Q: The target is a fly thioredoxin and the binder is a nanobody.

Target sequence: MVYTVTSKSDFDQQLENAGDKLVVVDFFATWCGPCKMIAPRLQELSNEYADKIVVIKVDVDECEDVAMEYNISSMPTFLFIKKKQELEKFAGANAEKLLATIQKHA

Starting design: QLQLVESGGGLVQAGGSLRLSCTASGSSKRMGWFRQGPGKEREFVAVILVGSGSWYYVDSVKGRFTISRDNAKNTLYLQMNSLKSEDTAVYYCAAVGPRSKAPFMYWGKGTRVTVSS

Co-folded model of the target and the binder:
């Protein structure tokens, strides 16, 4: 299931609720074409790996404080967190890299 | 009505640099550069949130392009370095409407950038 956070407080709560699962964070904006293009693939992966990952989305216009915290400067950016620790971060709408990174850390 | 006037486009060889400017008739909370290549749809390049100064780039230009703003002059810049042929496009300055979270609705007429190999 893909969940879009509404605030930094909500983001922090989602990290807490994830337990031992891998958290995949998609930083996006509504004016970002590549962000829209990769969204269907992210939904598929969320369903396929539902027992191992939690997928959340952060709209940089709504949650600028979260984007600043993780030094987001390009979009889309995918952030991989487990037990509140950043494991990996990469930018670009690269569906193959997204899958490989999920498989690596899930 | 917010008016946006771009300048600085031209013909440049691959590996070269250009600096685009956009003079705005007033302020906006969010301004940016979009581009439209031959046969393609208009696409996001770089956006700056004027209040905080936060910026975002499409991944393909990261490390090569720099967006900046002179608040005193209401002028937005795009420094483009290490230009590639795929950067060839008409570049548009854009700004959002008067309220927060409005879509990009004010557009300049564009300035043409051609990168030759």
């Amino acid at each position: 299931m893909v969940y879009t956070v509404t605030s930094k407080s909500d983001f922090d709560q989602q990290l807490e609720n994830a337990g031992d699962k891998l958290v995949v964070v998609d930083f996006f904006a509504t004016w970002c074409g590549p962000c829209k293009m990769i969204a269907p693939r992210l939904q598929e992966l969320s369903n396929e790996y539902a027992d191992k990952i939690v997928v959340i989305k952060v709209d940089v216009d709504e949650c600028e404080d979260v984007a600043m915290e993780y030094n987001i400067s390009s979009m889309p950016t995918f952030l991989f967190i487990k037990k509140k620790q950043e494991l990996e971060k990469f930018a670009g709408a690269n569906a193959e890299k997204l899958l490989a990174t999920i498989q690596k850390h899930a | 009505q917010l008016q946006l006037v771009e300048s600085g486009g031209g013909l440049v060889q691959a590996g070269g640099s250009l600096r685009l400017s956009c003079t705005a008739s007033g302020s906006s909370k969010r301004m940016g550069w979009f581009r439209q290549g031959p046969g393609k749809e208009r696409e996001f390049v770089a956006v700056i949130l004027v209040g905080s100064g936060s910026w975002y780039y499409v991944d393909s230009v990261k490390g090569r392009f720099t967006i900046s703003r002179d608040n005193a002059k209401n002028t937005l810049y795009l420094q483009m370095n290490s230009l590639k042929s795929e950067d060839t496009a008409v570049y548009y300055c854009a700004a959002v409407g008067p309220r927060s979270k409005a879509p990009f609705m004010y557009w300049g007429k564009g300035t043409r950038v051609t990168v030759s190999s």

How does this design sit on the target?

A: All structures and binding outcomes here are computed predictions, not assay results. Numbering runs sequentially along each chain, without an antibody scheme.

The binder's Phe44, Val47, Tyr56 and Phe104 gather around target Trp31. Tyr56 also lies against target Val60, Ile72, Ser73 and Met75, while binder Tyr57 forms backbone hydrogen bonds with the last two. On an acidic stretch, binder Arg30 and Lys101 form salt bridges with target Asp61 and Glu62, respectively, and binder Leu49, Ser52 and Ser54 meet target Glu64.

Q: Binder Val47 rests against target Trp31. What does Val47Leu do?

A: This variant is predicted to bind far worse than the start, and it has no reliable placement on the target. Leucine is only one carbon larger but branches differently, so the space beside the tryptophan may be tight.

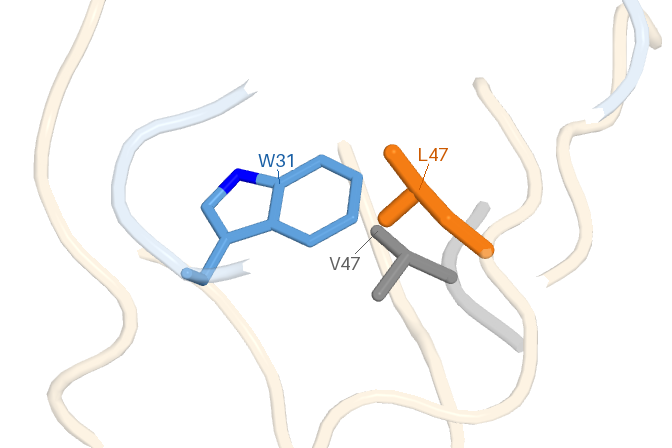
Val47Leu beside target Trp31, with the old side chain gray, the new one orange and the target blue. The close-ups each come from a single predicted structure, whose polar contacts are dashed; the text counts only contacts that most of the models share.

Q: What about Ser28Thr, at a binder position with no lasting target contact?

A: Predicted binding is essentially unchanged. Threonine makes no lasting contact either, which probably explains the tolerance, although binder Val58 now touches target Pro34. The start remains the current lead.

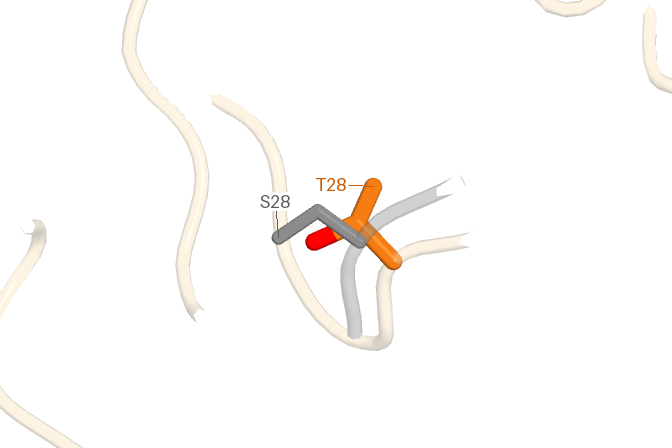
Ser28Thr, with no target residue close enough to draw.

Q: Binder Leu49 lies against target Glu64. How does Leu49Trp fare?

A: It is predicted to bind worse, and its position on the target becomes uncertain. The broad, rigid indole ring may be hard to fit here.

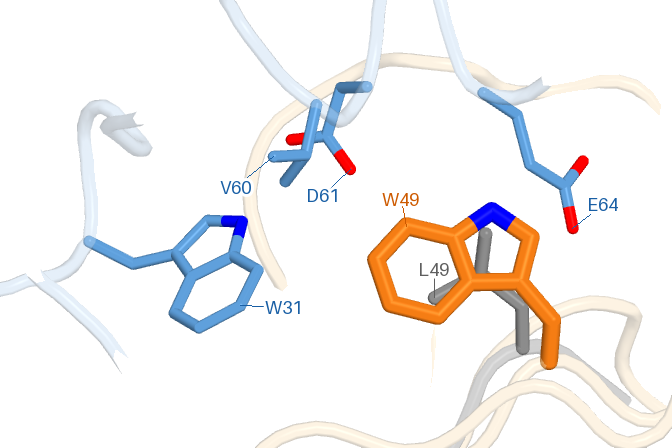
Leu49Trp with target Trp31, Val60, Asp61 and Glu64.

Q: And Arg30His, where the arginine touches target Asp61 and forms a salt bridge with it?

A: The prediction is for about the same binding, so arginine stays. Histidine hydrogen-bonds to target Asp61, and binder Val58 meets target Pro34. One polar link plausibly substitutes for the other.

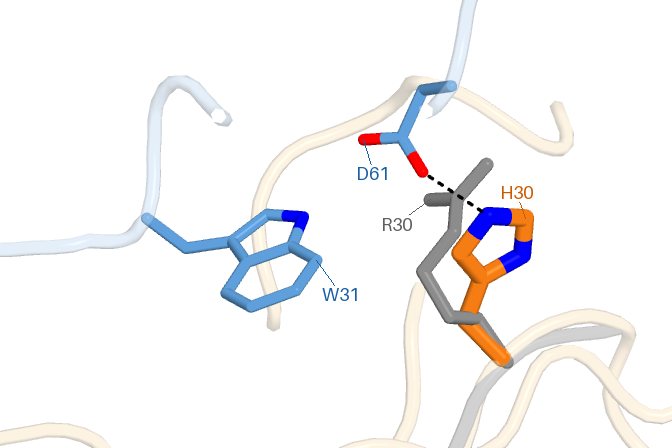
Arg30His with target Trp31 and Asp61.

Q: Binder Met105 has no stable contact with the target. What happens with Met105Glu?

A: This variant is predicted to bind better and becomes the current lead. The glutamate has no stable contact either, but binder Arg30 and Pro103 now press against target Trp31. Arg30 loses its packing with target Asp61 while keeping the salt bridge, and binder Lys101 lets go of target Glu62. The benefit may be indirect, through a shift in the loop that carries Glu105.

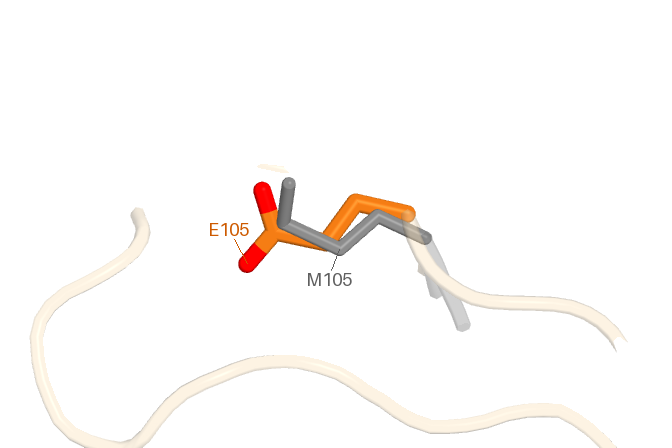
Met105Glu, with no target residue near enough to show.

Q: On that background, what does Val47Met do at the contact with target Trp31?

A: Binding is predicted to be far worse, with no dependable arrangement of the complex. Methionine is flexible and still hydrophobic, which suggests that valine's compact shape matters.

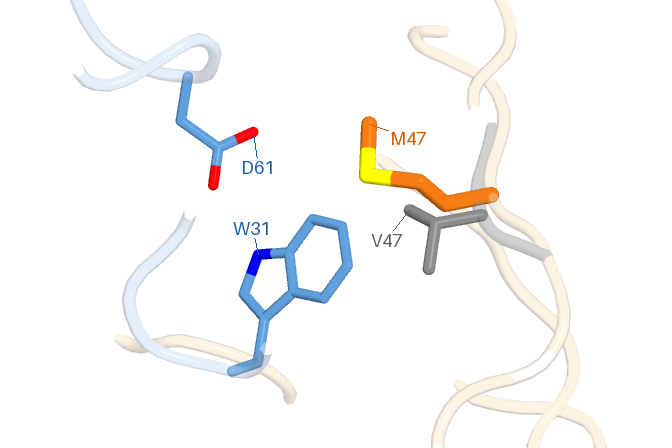
Val47Met with target Trp31 and Asp61.

Q: Leu49Arg puts a positive charge where leucine touches target Glu64. What follows?

A: It is predicted to bind about as well as the current lead, which keeps its leucine. The arginine forms salt bridges with target Asp61 and Glu64, bonds to the former's backbone and lies against the latter. Binder Ser54 also picks up a hydrogen bond to target Glu64. However, binder Arg30 and Pro103 leave target Trp31, so gains and losses may cancel.

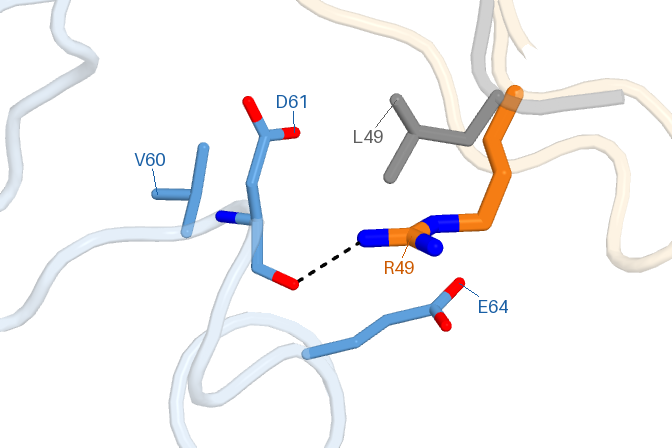
Leu49Arg with target Val60, Asp61 and Glu64.

Q: Binder Phe104 sits against target Trp31. How does Phe104Ile compare?

A: Better binding is predicted, and the replacement joins Met105Glu in the current lead. Isoleucine only grazes target Trp31, but binder Arg30 regains its packing with target Asp61, and binder Pro103 reaches target Thr30. The smaller side chain may let its neighbours settle closer.

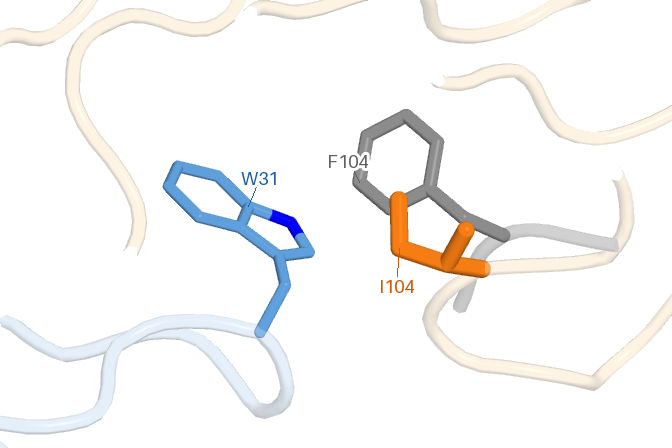
Phe104Ile beside target Trp31.

Q: In this lead, binder Ser54 just brushes target Glu64 and Met68. What about Ser54His?

A: There is no clear change in predicted binding, so serine stays. Histidine rests against target Met68, a contact that apparently adds little.

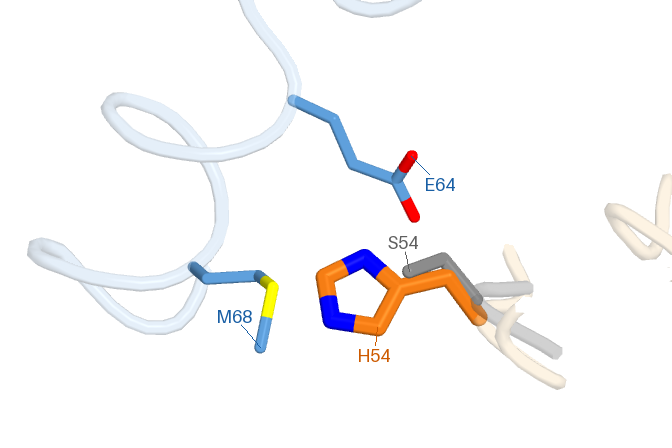
Ser54His with target Glu64 and Met68.

Q: Binder Tyr56 touches target Trp31, Val60, Ile72, Ser73 and Met75. What is the effect of Tyr56Ile?

A: The variant is predicted to bind far worse. Isoleucine contacts target Val60, Ser73, Ser74 and Met75 but misses Trp31 and Ile72. Binder Ser52 gains target Met68, while binder Arg30 loses packing with target Trp31 and Asp61, and binder Pro103 with target Thr30. A short, branched side chain probably cannot span the surface that the ring covers.

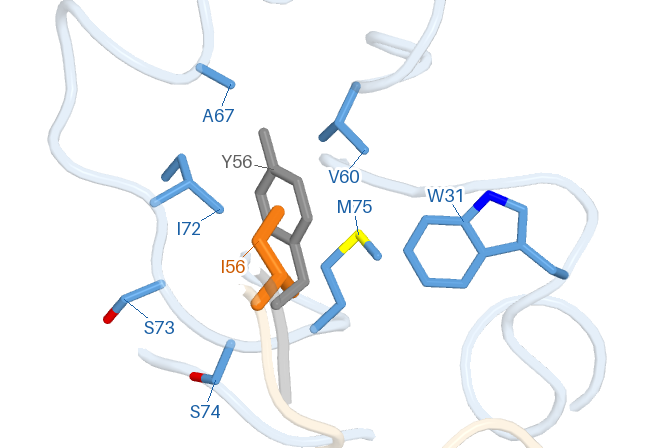
Tyr56Ile among target residues including Trp31, Val60, Ile72 and Met75.

Q: Binder Ser52 hydrogen-bonds to target Glu64. How does Ser52Glu do?

A: Far worse binding is predicted, and no convincing complex emerges. A longer, negatively charged side chain is likely to repel the target glutamate that serine's hydroxyl bonds to.

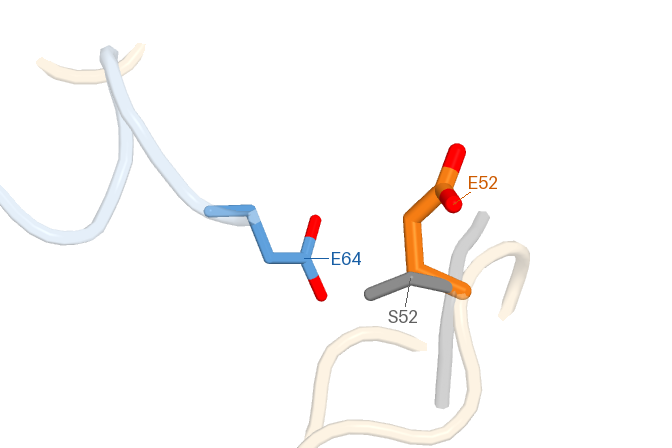
Ser52Glu beside target Glu64.

Q: What about Tyr56Leu, replacing the ring that stretches from target Trp31 to Ile72 and Met75?

A: Compared with the current lead, it is predicted to bind far worse. Leucine keeps the tyrosine's partners except target Trp31, and binder Arg30 and Pro103 lose the same packing as with isoleucine. The backbones of binder Gly51 and Asp59 gain hydrogen bonds to target Glu64 and Met75, respectively, and binder Ser52 touches target Met68. These additions seem unable to offset the looser hold on the tryptophan.

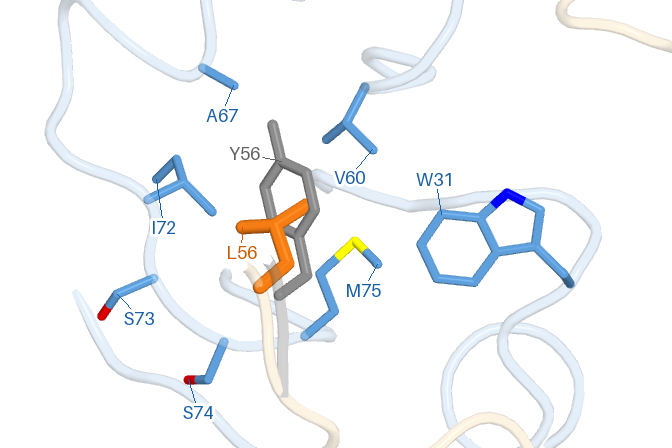
Tyr56Leu among target residues including Trp31, Val60, Ile72 and Met75.

Q: Binder Arg30 now lies against target Trp31 and Asp61, with a salt bridge to the latter. What does Arg30Asn do?

A: It is predicted to bind far worse. Asparagine holds no lasting target contact, and binder Pro103 loses target Thr30 and Trp31, though binder Tyr56 adds target Ala67. Histidine, tolerated in the starting design, still reaches the aspartate, so keeping that link may matter more than charge itself.

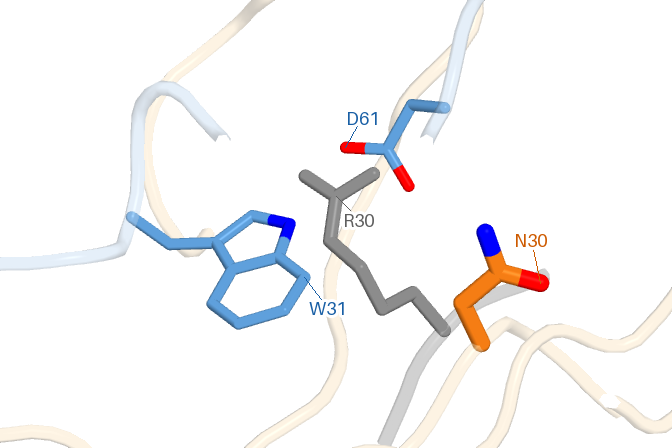
Arg30Asn with target Trp31 and Asp61.

Q: Binder Lys101 has no persistent target contact in the current lead. And Lys101Asp?

A: The prediction is far worse binding, without a trustworthy placement. The lysine's contacts do not explain this. Aspartate might be repelled by the target's acidic stretch, or might alter the binder's loop.

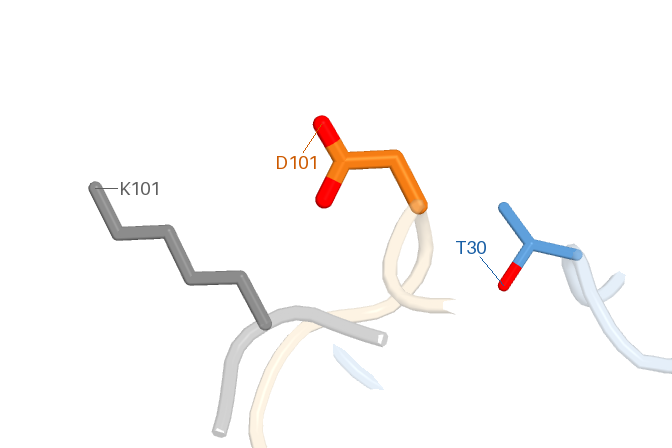
Lys101Asp, laid onto the earlier design's pose, with target Thr30.

Q: How does Tyr56Met fare in the tyrosine's spot between target Trp31, Val60 and Ile72?

A: This replacement is predicted to bind far worse. Like leucine, methionine retains every partner but target Trp31. Binder Arg30 loses its packing and binder Ser52 its hydrogen bond, despite new contacts from binder Phe34, Asp59 and Lys62 to target Trp31, Met75 and Ser74, respectively. Every replacement of Tyr56 misses the tryptophan, suggesting that the aromatic ring's reach is important.

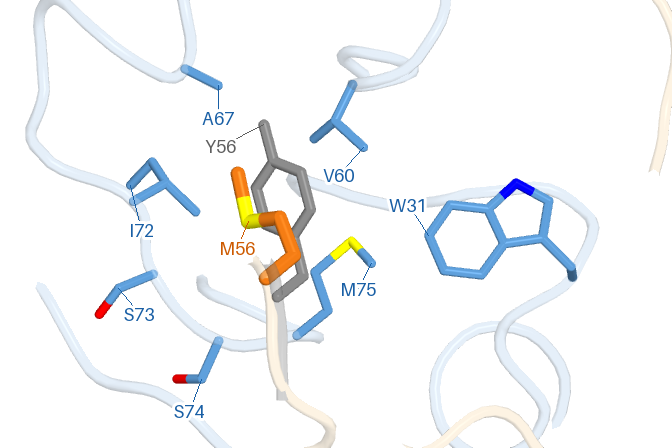
Tyr56Met among target residues including Trp31, Val60, Ile72 and Met75.

Q: Val47Tyr places an aromatic ring where valine meets target Trp31. What is the outcome?

A: Predicted binding is far worse, and the binder finds no well-defined position. As with leucine and methionine, crowding is the likely cause.

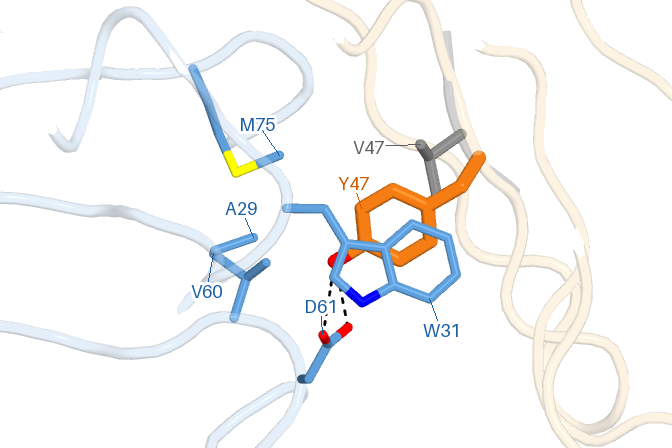
Val47Tyr with target Ala29, Trp31, Val60, Asp61 and Met75.

Q: Binder Trp55 makes only glancing contact with target Ile72 and Ser73. What about Trp55Lys?

A: It is predicted to bind far better and becomes the current lead. Lysine skims the same residues, so the contacts do not explain the gain. A charged side chain might suit a partly exposed position better than a large hydrophobic ring.

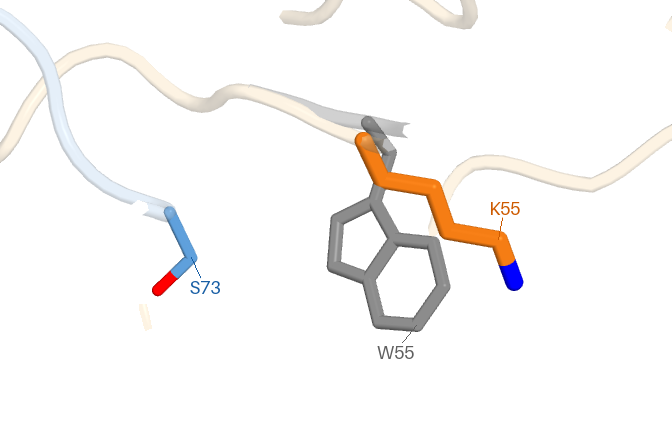
Trp55Lys beside target Ser73.

Q: Which design is best overall?

A: The one carrying Trp55Lys, Phe104Ile and Met105Glu, which is predicted to bind far better than the start and has a confidently modelled interface.

Final design: QLQLVESGGGLVQAGGSLRLSCTASGSSKRMGWFRQGPGKEREFVAVILVGSGSKYYVDSVKGRFTISRDNAKNTLYLQMNSLKSEDTAVYYCAAVGPRSKAPIEYWGKGTRVTVSS

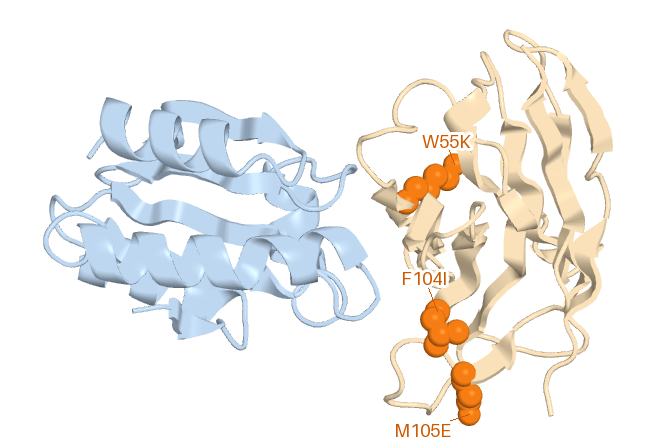
The final complex, with the target pale blue, the binder pale orange and the side chains that differ from the start as orange spheres.

Q: What does this target want from a binder?

A: The predictions favor a close fit around target Trp31, supplied by binder Arg30, Phe44, Pro103, a compact Val47 and an aromatic Tyr56. Alongside, binder Tyr57 pairs with the backbone of target Ser73 and Met75, binder Lys62 bonds to target Ser73, and binder Asp59 rests on target Ala91 and Gly92.

At the acidic stretch, they favor a side chain at binder position 30 that can bond to target Asp61, a small hydrogen-bond donor at 52 for target Glu64, and leucine or flexible arginine at 49. They also favor binder Lys55, Ile104 and Glu105, although these make little direct contact.

They disfavor larger side chains at binder position 47, tryptophan at 49, nonaromatic replacements at 56, asparagine at 30, and negative charge at 52 or 101.